Target, UPF0473 protein Daud_0916 from Desulforudis audaxviator: MTMTSEEVITLIDEEGVEHDFTVLDILEVDGTEYAILIPVDDEEQEDEVVIFKFTEDDEGNEILVEIEDDEWEKVADAWQEKVGREH

Starting nanobody (VHH): QLQLVESGGGLVQAGGSLRLSCTASGFSIFMGWFRQGPGKEREFVASISVLTGKTNYADSVKGRFTISRDNAKNTLYLQMNSLKSEDTAVYYCAATNKYESEYGPGEEDFQYWGKGTRVTVSS

Folding the sequences together gives this model.
Amino acid sequence: MTMTSEEVITLIDEEGVEHDFTVLDILEVDGTEYAILIPVDDEEQEDEVVIFKFTEDDEGNEILVEIEDDEWEKVADAWQEKVGREH
Amino acid sequence: QLQLVESGGGLVQAGGSLRLSCTASGFSIFMGWFRQGPGKEREFVASISVLTGKTNYADSVKGRFTISRDNAKNTLYLQMNSLKSEDTAVYYCAATNKYESEYGPGEEDFQYWGKGTRVTVSS
């Protein structure tokens, strides 16, 4: 199944709170995979994209971690270039 | 409500191969196989991340079992080669739509489970 905007995932934060997101895209930048997400049903947000990266916990299990601001520009630029080429 | 239906179990000779299938009724982000042998606790066998395709295997099956997924059919597979008598078990398909921030999905994190399919390996 190709990734589509109708696919929703739930991320559970360290406090146990569930946050639902639509997956817009998955892309690889410099050997790391990133998920481009948009919050579902958040009336306080203006449809801003949130970027998470796939990494591993101490036992090697795949987890998603929100990226820091210093990674954001690089990944967002790569995503915009990808989307522009496909347009 | 996600539903999982396993198939492909049966009787097979040691050294043989068998392929299990699991059809899911909806989207999930992790899928996996667990098994429970006679008189034993259920144990992890293999998992796959639907978003990235990353796989993980229990040490006891590495090199012999391969997990894969057909995205178009929403179907999970377990190819079991070089089967041994200790592989005899009921095999369960499992799935979840949640990522934990601190831990990857362990058995306790899988929300949905199939009824299981029995694999018997005879010598």

The site was a set of target strands mixing hydrophobic and acidic side chains. The binder's CDR3 loop ran alongside one strand, with Asn97, Tyr99 and Ser101 making backbone hydrogen bonds to the stretch from target Thr10 to Ile12. Binder Ser49, Thr52 and Tyr99 hydrogen-bonded to target Glu62, while binder Phe27 and Ile29 rested on target Ile9.

Numbering is sequential along each chain, not by an antibody scheme. All structures and effects on binding here were computed, not measured.

## Step 1: Glu102Arg

Swapping binder Glu102 for arginine reduced predicted binding. The glutamate had only grazed target Asp57, and the variant could not be placed reliably. A positive charge might seem suited to this acidic target, and the contacts did not explain the loss.

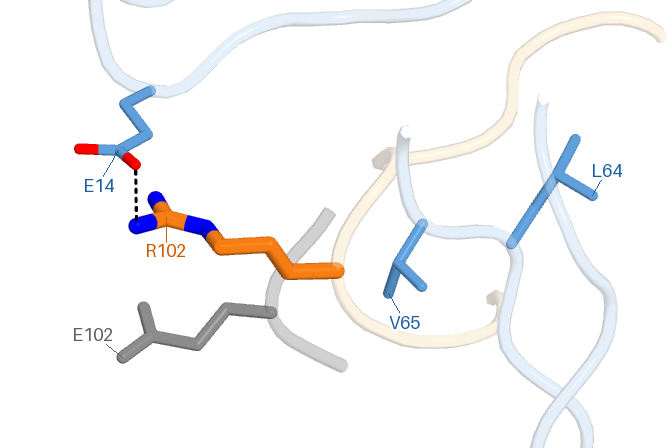
Glu102Arg near target Glu14, Leu64 and Val65, with the old side chain gray, the new one orange and target residues blue. These views use one predicted model apiece and draw its polar contacts as dashes; the text counts only contacts that most of the models share.

## Step 2: Leu51Ile, Thr52Phe, Tyr103Lys

With Leu51Ile, Thr52Phe and Tyr103Lys, predicted affinity fell below that of the start. Binder Leu51 and Thr52 had lain against target Phe54, and Thr52 had hydrogen-bonded to target Glu62, whereas binder Tyr103 was peripheral. No trustworthy pose emerged. Replacing a small hydroxyl side chain with a bulky ring may have hurt, but that swap was not isolated.

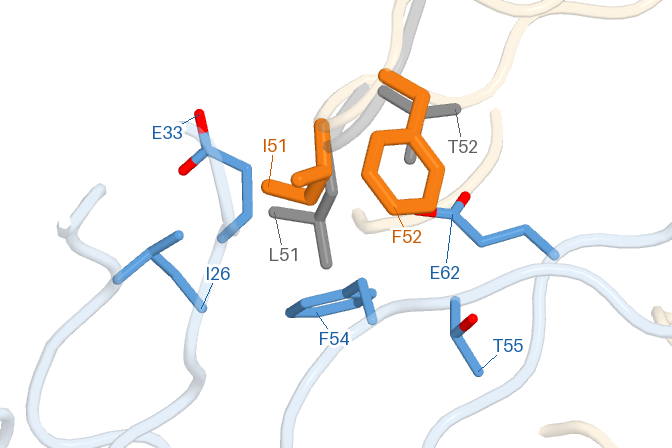
Thr52Phe and Leu51Ile near target Ile26, Glu33, Phe54 and Glu62, with the old binder laid onto the new pose.

## Step 3: Glu100Tyr, Ser101Thr, Gln111Asp

Glu100Tyr, Ser101Thr and Gln111Asp together improved predicted binding, and this design became the running best. Binder Tyr100 leaned on target Ile12, as the glutamate had. Binder Thr101 kept the backbone pairing with target Ile12, added packing against Leu11, and hydrogen-bonded to the backbone of Glu14. Binder position 111 had no lasting contact before or after. More nonpolar surface beside the target strand plausibly helped, though this step alone could not divide the credit.

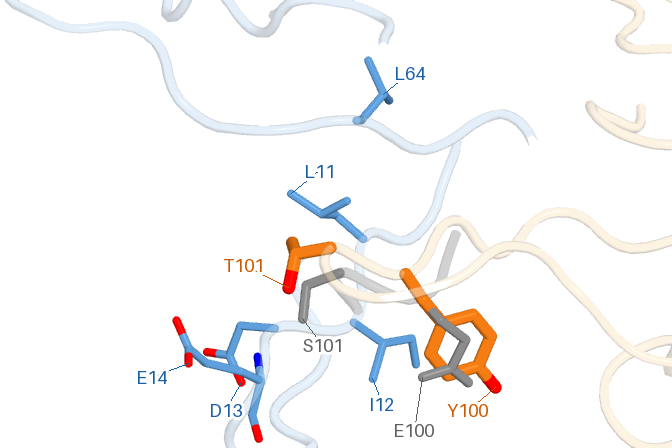
Ser101Thr and Glu100Tyr beside target Leu11, Ile12, Glu14 and Leu64.

## Step 4: Ser49Tyr, Leu51Phe, Thr52Lys

Predicted binding was essentially unchanged by Ser49Tyr, Leu51Phe and Thr52Lys, which were not kept. Binder positions 49 and 52 lost their side-chain hydrogen bonds to target Glu62, but backbone bonds to it appeared from positions 51 and 52. The new lysine formed a salt bridge with target Glu56, and the phenylalanine reached target Glu33. Gains and losses seem to have cancelled.

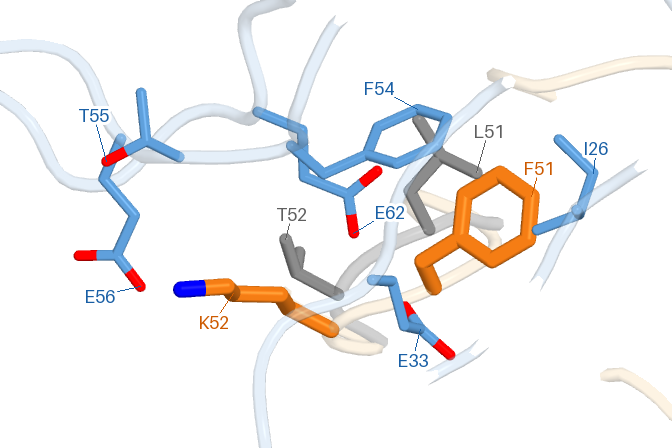
Thr52Lys and Leu51Phe near target Glu33, Phe54, Glu56 and Glu62, with the old binder laid onto the new pose.

## Step 5: Lys98Ile, Thr101Leu, Glu102Ala

Lys98Ile, Thr101Leu and Glu102Ala left predicted affinity about level, so the running best stood. Binder Leu101 reached further, touching target Asp13, Phe52 and Leu64. Binder Ala102 removed a like charge near target Glu14 and paired with the backbone of target Leu64. Losing the salt bridge from binder Lys98 to target Glu18, among other contacts, may have offset this.

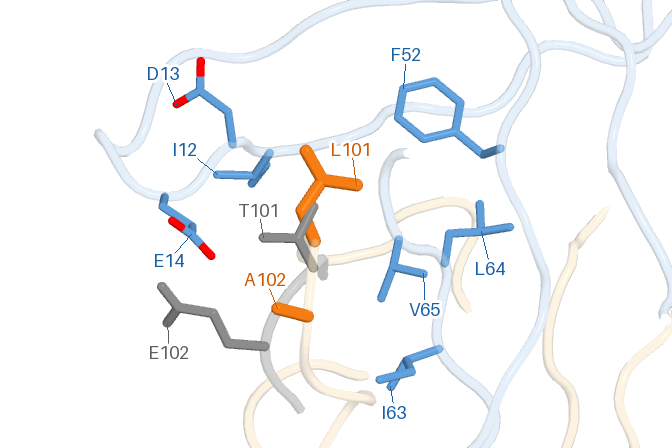
Thr101Leu and Glu102Ala among target Asp13, Glu14, Phe52 and Leu64.

## Step 6: Thr101Ala

Thr101Ala was predicted to bind about as well as the running best and was not adopted. The alanine gave up packing on target Leu11 and the hydrogen bond to Glu14, but touched target Asp13 and Glu14 and stayed paired with Ile12. This suggested that the backbone mattered more here than the side chain.

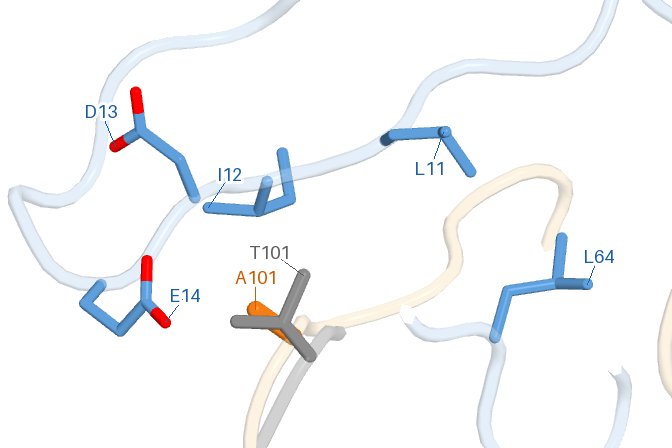
Thr101Ala beside target Leu11, Ile12, Asp13 and Glu14.

## Step 7: Tyr100Glu

The reversion Tyr100Glu weakened predicted binding, so the tyrosine stayed. Both residues lay against target Ile12, although binder Thr52 lost its contact with target Glu33 in the variant. An aromatic ring probably covers isoleucine better than a charged side chain does. This supported a share for binder Tyr100 in the gain at step 3.

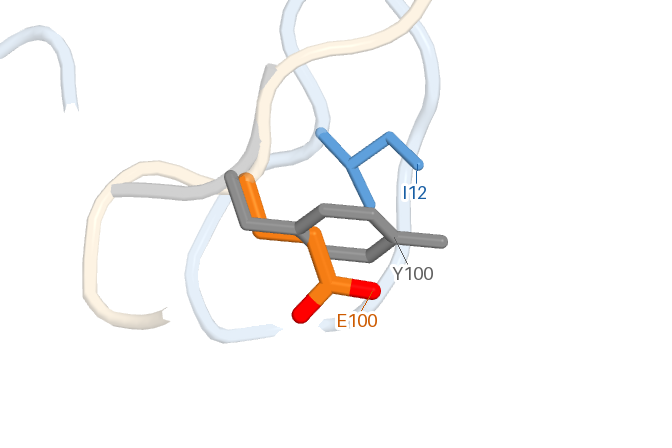
Tyr100Glu next to target Ile12.

## Step 8: Tyr99Val, Tyr100Leu

Predicted affinity fell sharply with Tyr99Val and Tyr100Leu. Binder Tyr99 had tied the site together, pairing its backbone with target Thr10 and Ile12, setting its ring against target Phe54, Glu62, Ile63 and Leu64, and hydrogen-bonding to that glutamate. The variant had no dependable pose. Valine lacks both the reach and the hydroxyl, making it the likelier cause, but the ring over target Ile12 was removed too.

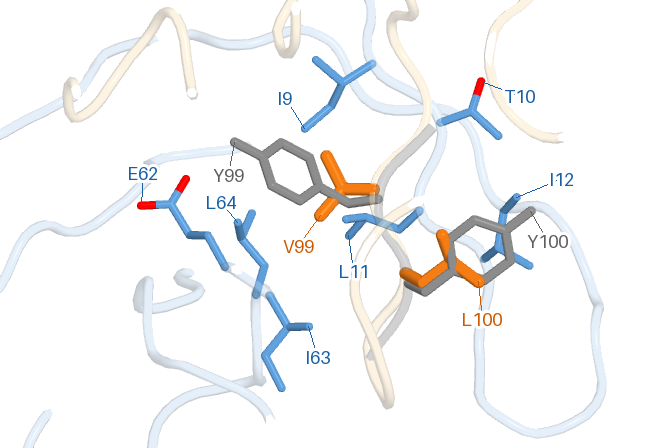
Tyr99Val and Tyr100Leu with target Thr10, Ile12, Glu62, Ile63 and Leu64.

## Step 9: Phe27Ile

The Phe27Ile variant was predicted to bind worse. Binder Phe27 had spanned target Glu7 and Ile9, while isoleucine touched only Glu7. A new backbone bond between binder Tyr100 and target Leu64 did not make up for it, suggesting that the ring's reach was useful.

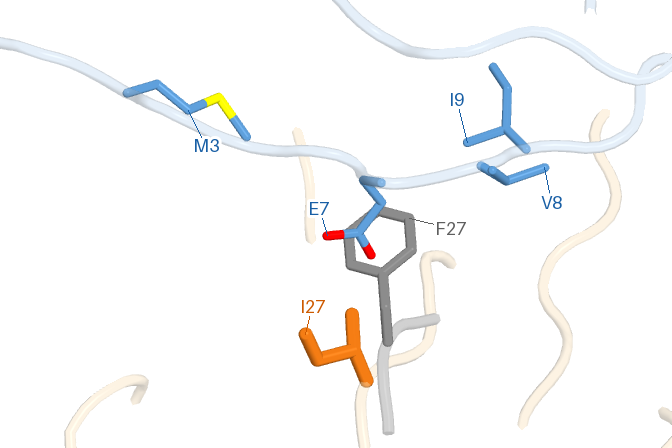
Phe27Ile near target Met3, Glu7, Val8 and Ile9.

## Step 10: Leu51Val, Asn97Gln, Tyr103Asn

Combining Leu51Val, Asn97Gln and Tyr103Asn decreased predicted affinity. Binder Leu51 had sat against target Ile26 and Phe54, binder Asn97 had paired with target Thr10, and binder Tyr103 had made only glancing contact. Valine may be too short for that hydrophobic patch, but the new pose was uncertain and no swap could be singled out.

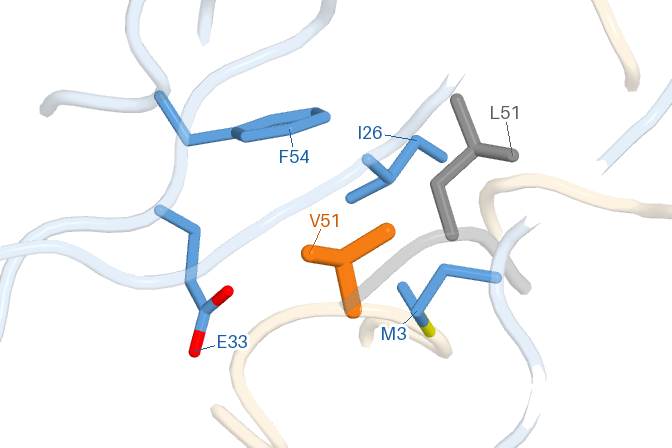
Leu51Val near target Ile26, Glu33 and Phe54.

## Step 11: Thr101Gly

Thr101Gly made no appreciable difference to predicted binding, and threonine was retained. Glycine lost the contacts with target Leu11 and Glu14 yet preserved the backbone pairing with target Ile12. As with alanine, the side chain appeared dispensable.

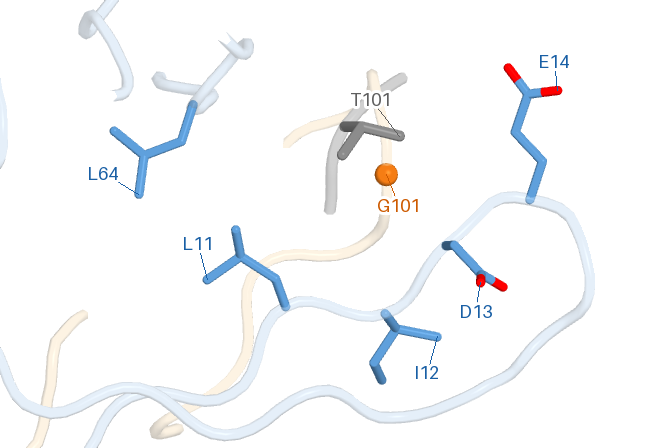
Thr101Gly beside target Leu11, Ile12 and Glu14.

## Step 12: Glu102Arg, Gly106Ser

Predicted binding was weaker with Glu102Arg and Gly106Ser. Binder Glu102 had sat against the like-charged target Glu14, while binder Gly106 had no persistent contact. Reversing the charge might have relieved repulsion, but the modelled complex was too uncertain to explain the result.

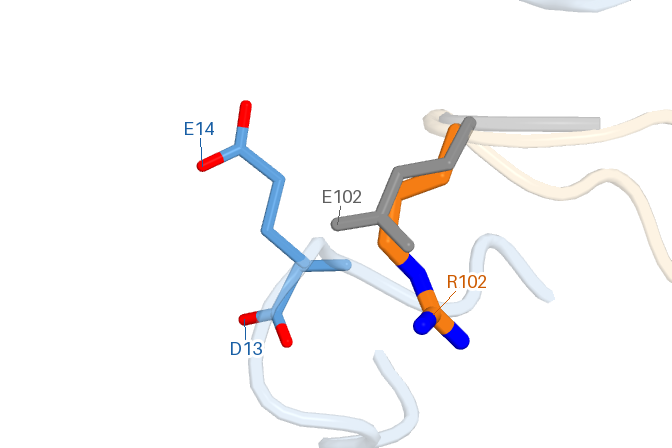
Glu102Arg near target Asp13 and Glu14.

## Step 13: Tyr100Glu, Thr101Gly, Glu102Arg

Tyr100Glu, Thr101Gly and Glu102Arg greatly reduced predicted binding. The old residues had lined target Leu11, Ile12 and Glu14, and their replacements gave no credible pose. Tyr100Glu and Glu102Arg had each been unfavorable alone, and glycine may have loosened the loop further. The step 3 design remained the running best.

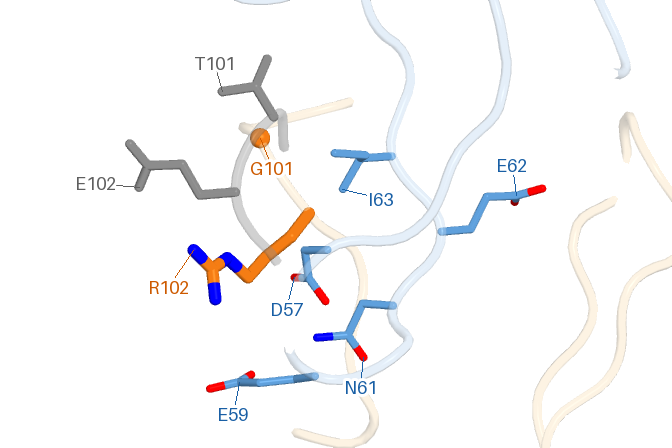
Glu102Arg and Thr101Gly near target Asp57, Glu59, Glu62 and Ile63, with the old binder laid onto the new pose.

## Step 14: Thr52Leu, Tyr99Trp

The design with Thr52Leu and Tyr99Trp was predicted to bind far worse. Both original binder residues had offered hydroxyls to target Glu62 and packed against target Phe54. The swaps removed those hydroxyls and added bulk, which may have crowded the site, though there was no reliable structure to confirm it.

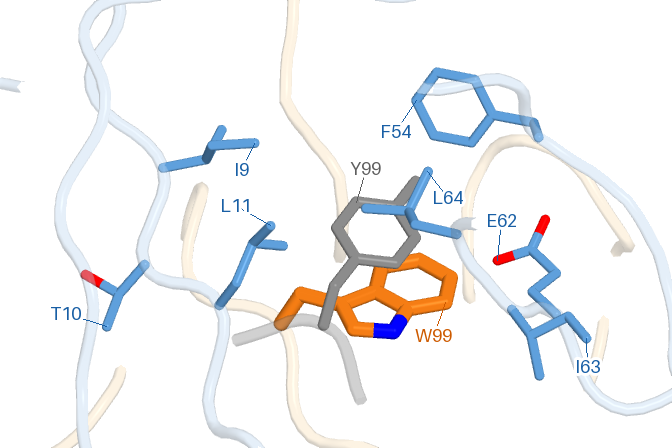
Tyr99Trp among target Ile9, Phe54, Glu62, Ile63 and Leu64.

## Step 15: Ile29Ala, Glu102Arg

Predicted affinity rose sharply with Ile29Ala and Glu102Arg, and both were carried forward. Binder Ala29 only brushed target Ile9, where isoleucine had packed, and binder Tyr99 now reached that residue. Binder Arg102 lay against target Glu14 without the former like-charge pairing, while the salt bridge from binder Lys98 to target Glu18 disappeared.

Trimming position 29 may have let the binder settle better around target Ile9. Every earlier design with Arg102 had fared worse, which points to Ile29Ala or to the combination, but the alanine was never tried alone.

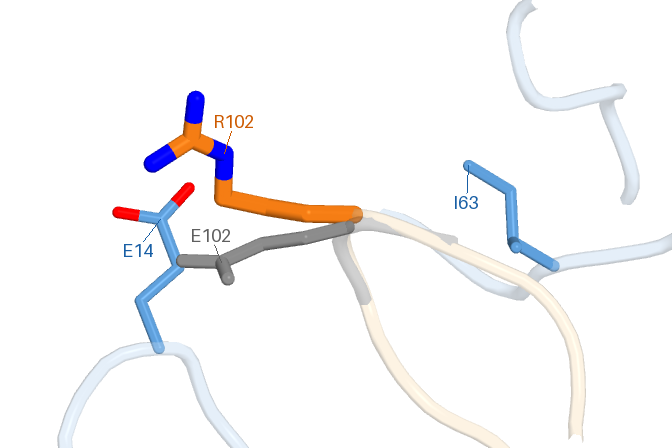
Glu102Arg near target Glu14 and Ile63.

## Step 16: Tyr100Glu, Thr101Gly, Arg102Glu

Tyr100Glu, Thr101Gly and Arg102Glu left predicted binding roughly unchanged and were not kept. Binder Glu100 still lay on target Ile12, position 101 made only faint contact either way, and binder Glu102 left target Glu14. Binder Lys98 regained its salt bridge, and binder Tyr99 and Tyr103 picked up target Leu11, perhaps balancing lost packing on target Ile26 and Phe54. Neither Tyr100 nor Arg102 looked indispensable in this binder background.

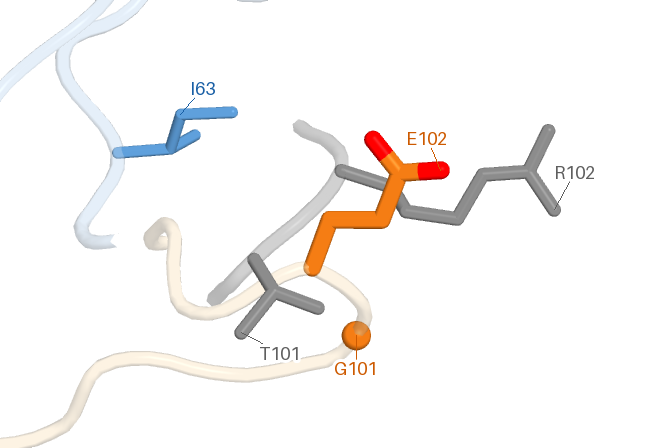
Thr101Gly and Arg102Glu near target Ile63, with the old binder laid onto the new pose.

## Step 17: Gly106Ser

Gly106Ser alone lowered predicted affinity. Neither residue held a contact with the target, and binder Arg102 even gained a hydrogen bond to the backbone of target Glu14, so the contacts offered no explanation. The loop may need a backbone shape that glycine adopts more easily.

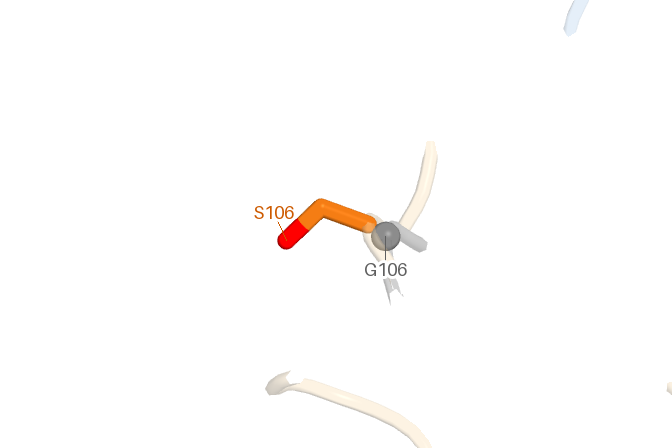
Gly106Ser, with no target residue close enough to be drawn.

## Step 18: Phe30Arg, Asn97Phe, Tyr99Gly

Predicted binding was much weaker after Phe30Arg, Asn97Phe and Tyr99Gly. Binder Phe30 had flanked target Glu62, binder Asn97 had paired with target Thr10, and binder Tyr99 had bridged both regions. No convincing pose remained. Deleting the central ring was probably costly, although the other swaps could have contributed.

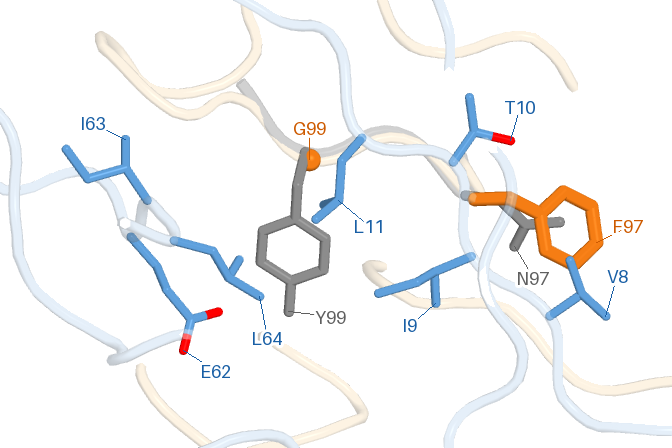
Tyr99Gly and Asn97Phe with target Ile9, Thr10, Glu62 and Leu64.

## Step 19: Pro105Ile

Pro105Ile increased predicted affinity and joined the running best. Binder Pro105 had skimmed target Glu62, and the isoleucine made no stable contact, so direct packing did not account for the gain. Releasing proline's backbone constraint may have helped the loop fit.

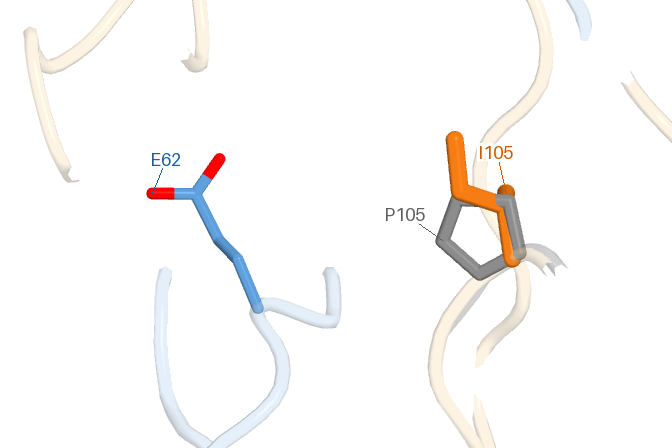
Pro105Ile near target Glu62.

## The overall best

The best design was the one from step 19: QLQLVESGGGLVQAGGSLRLSCTASGFSAFMGWFRQGPGKEREFVASISVLTGKTNYADSVKGRFTISRDNAKNTLYLQMNSLKSEDTAVYYCAATNKYYTRYGIGEEDFDYWGKGTRVTVSS

It carried Ile29Ala, Glu100Tyr, Ser101Thr, Glu102Arg, Pro105Ile and Gln111Asp. It was predicted to bind far better than the start, with a confidently modelled interface.

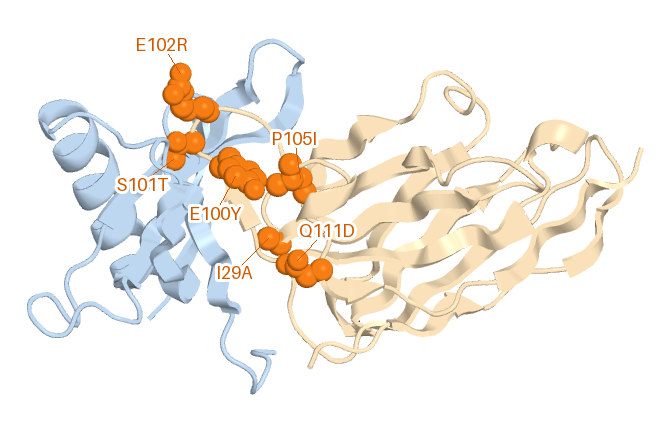
The whole final complex, with the target pale blue, the binder pale orange and side chains that differ from the start as orange spheres.

## What this target wants

The predictions favored a loop that paired its backbone with target Thr10 and Ile12 through binder positions 97, 99 and 101. Binder Tyr99 sat at the center, with its ring against hydrophobic target residues and a hydrogen bond to target Glu62. Binder Ser49 and Thr52 bonded to the same glutamate, though a rearranged set of contacts there did about as well.

Around that core, the favored binder had an aromatic ring at 27 over target Ile9, a sizeable hydrophobic residue at 51 against target Ile26 and Phe54, and Lys54 paired with target Glu56. Tyrosine at binder position 100 helped in one background, while 101 tolerated several side chains. The largest gain came from a small residue at 29 together with Arg102. Further along the loop, isoleucine was preferred to proline at 105 and glycine to serine at 106, despite neither holding a target contact.

The predictions argued against shrinking binder Phe27 and against replacing Tyr99: every design without that tyrosine fared far worse, though each carried other swaps too. They also gave no support to adding positive charge simply because the target is acidic, since Arg102 was part of an improvement only when it arrived with Ala29.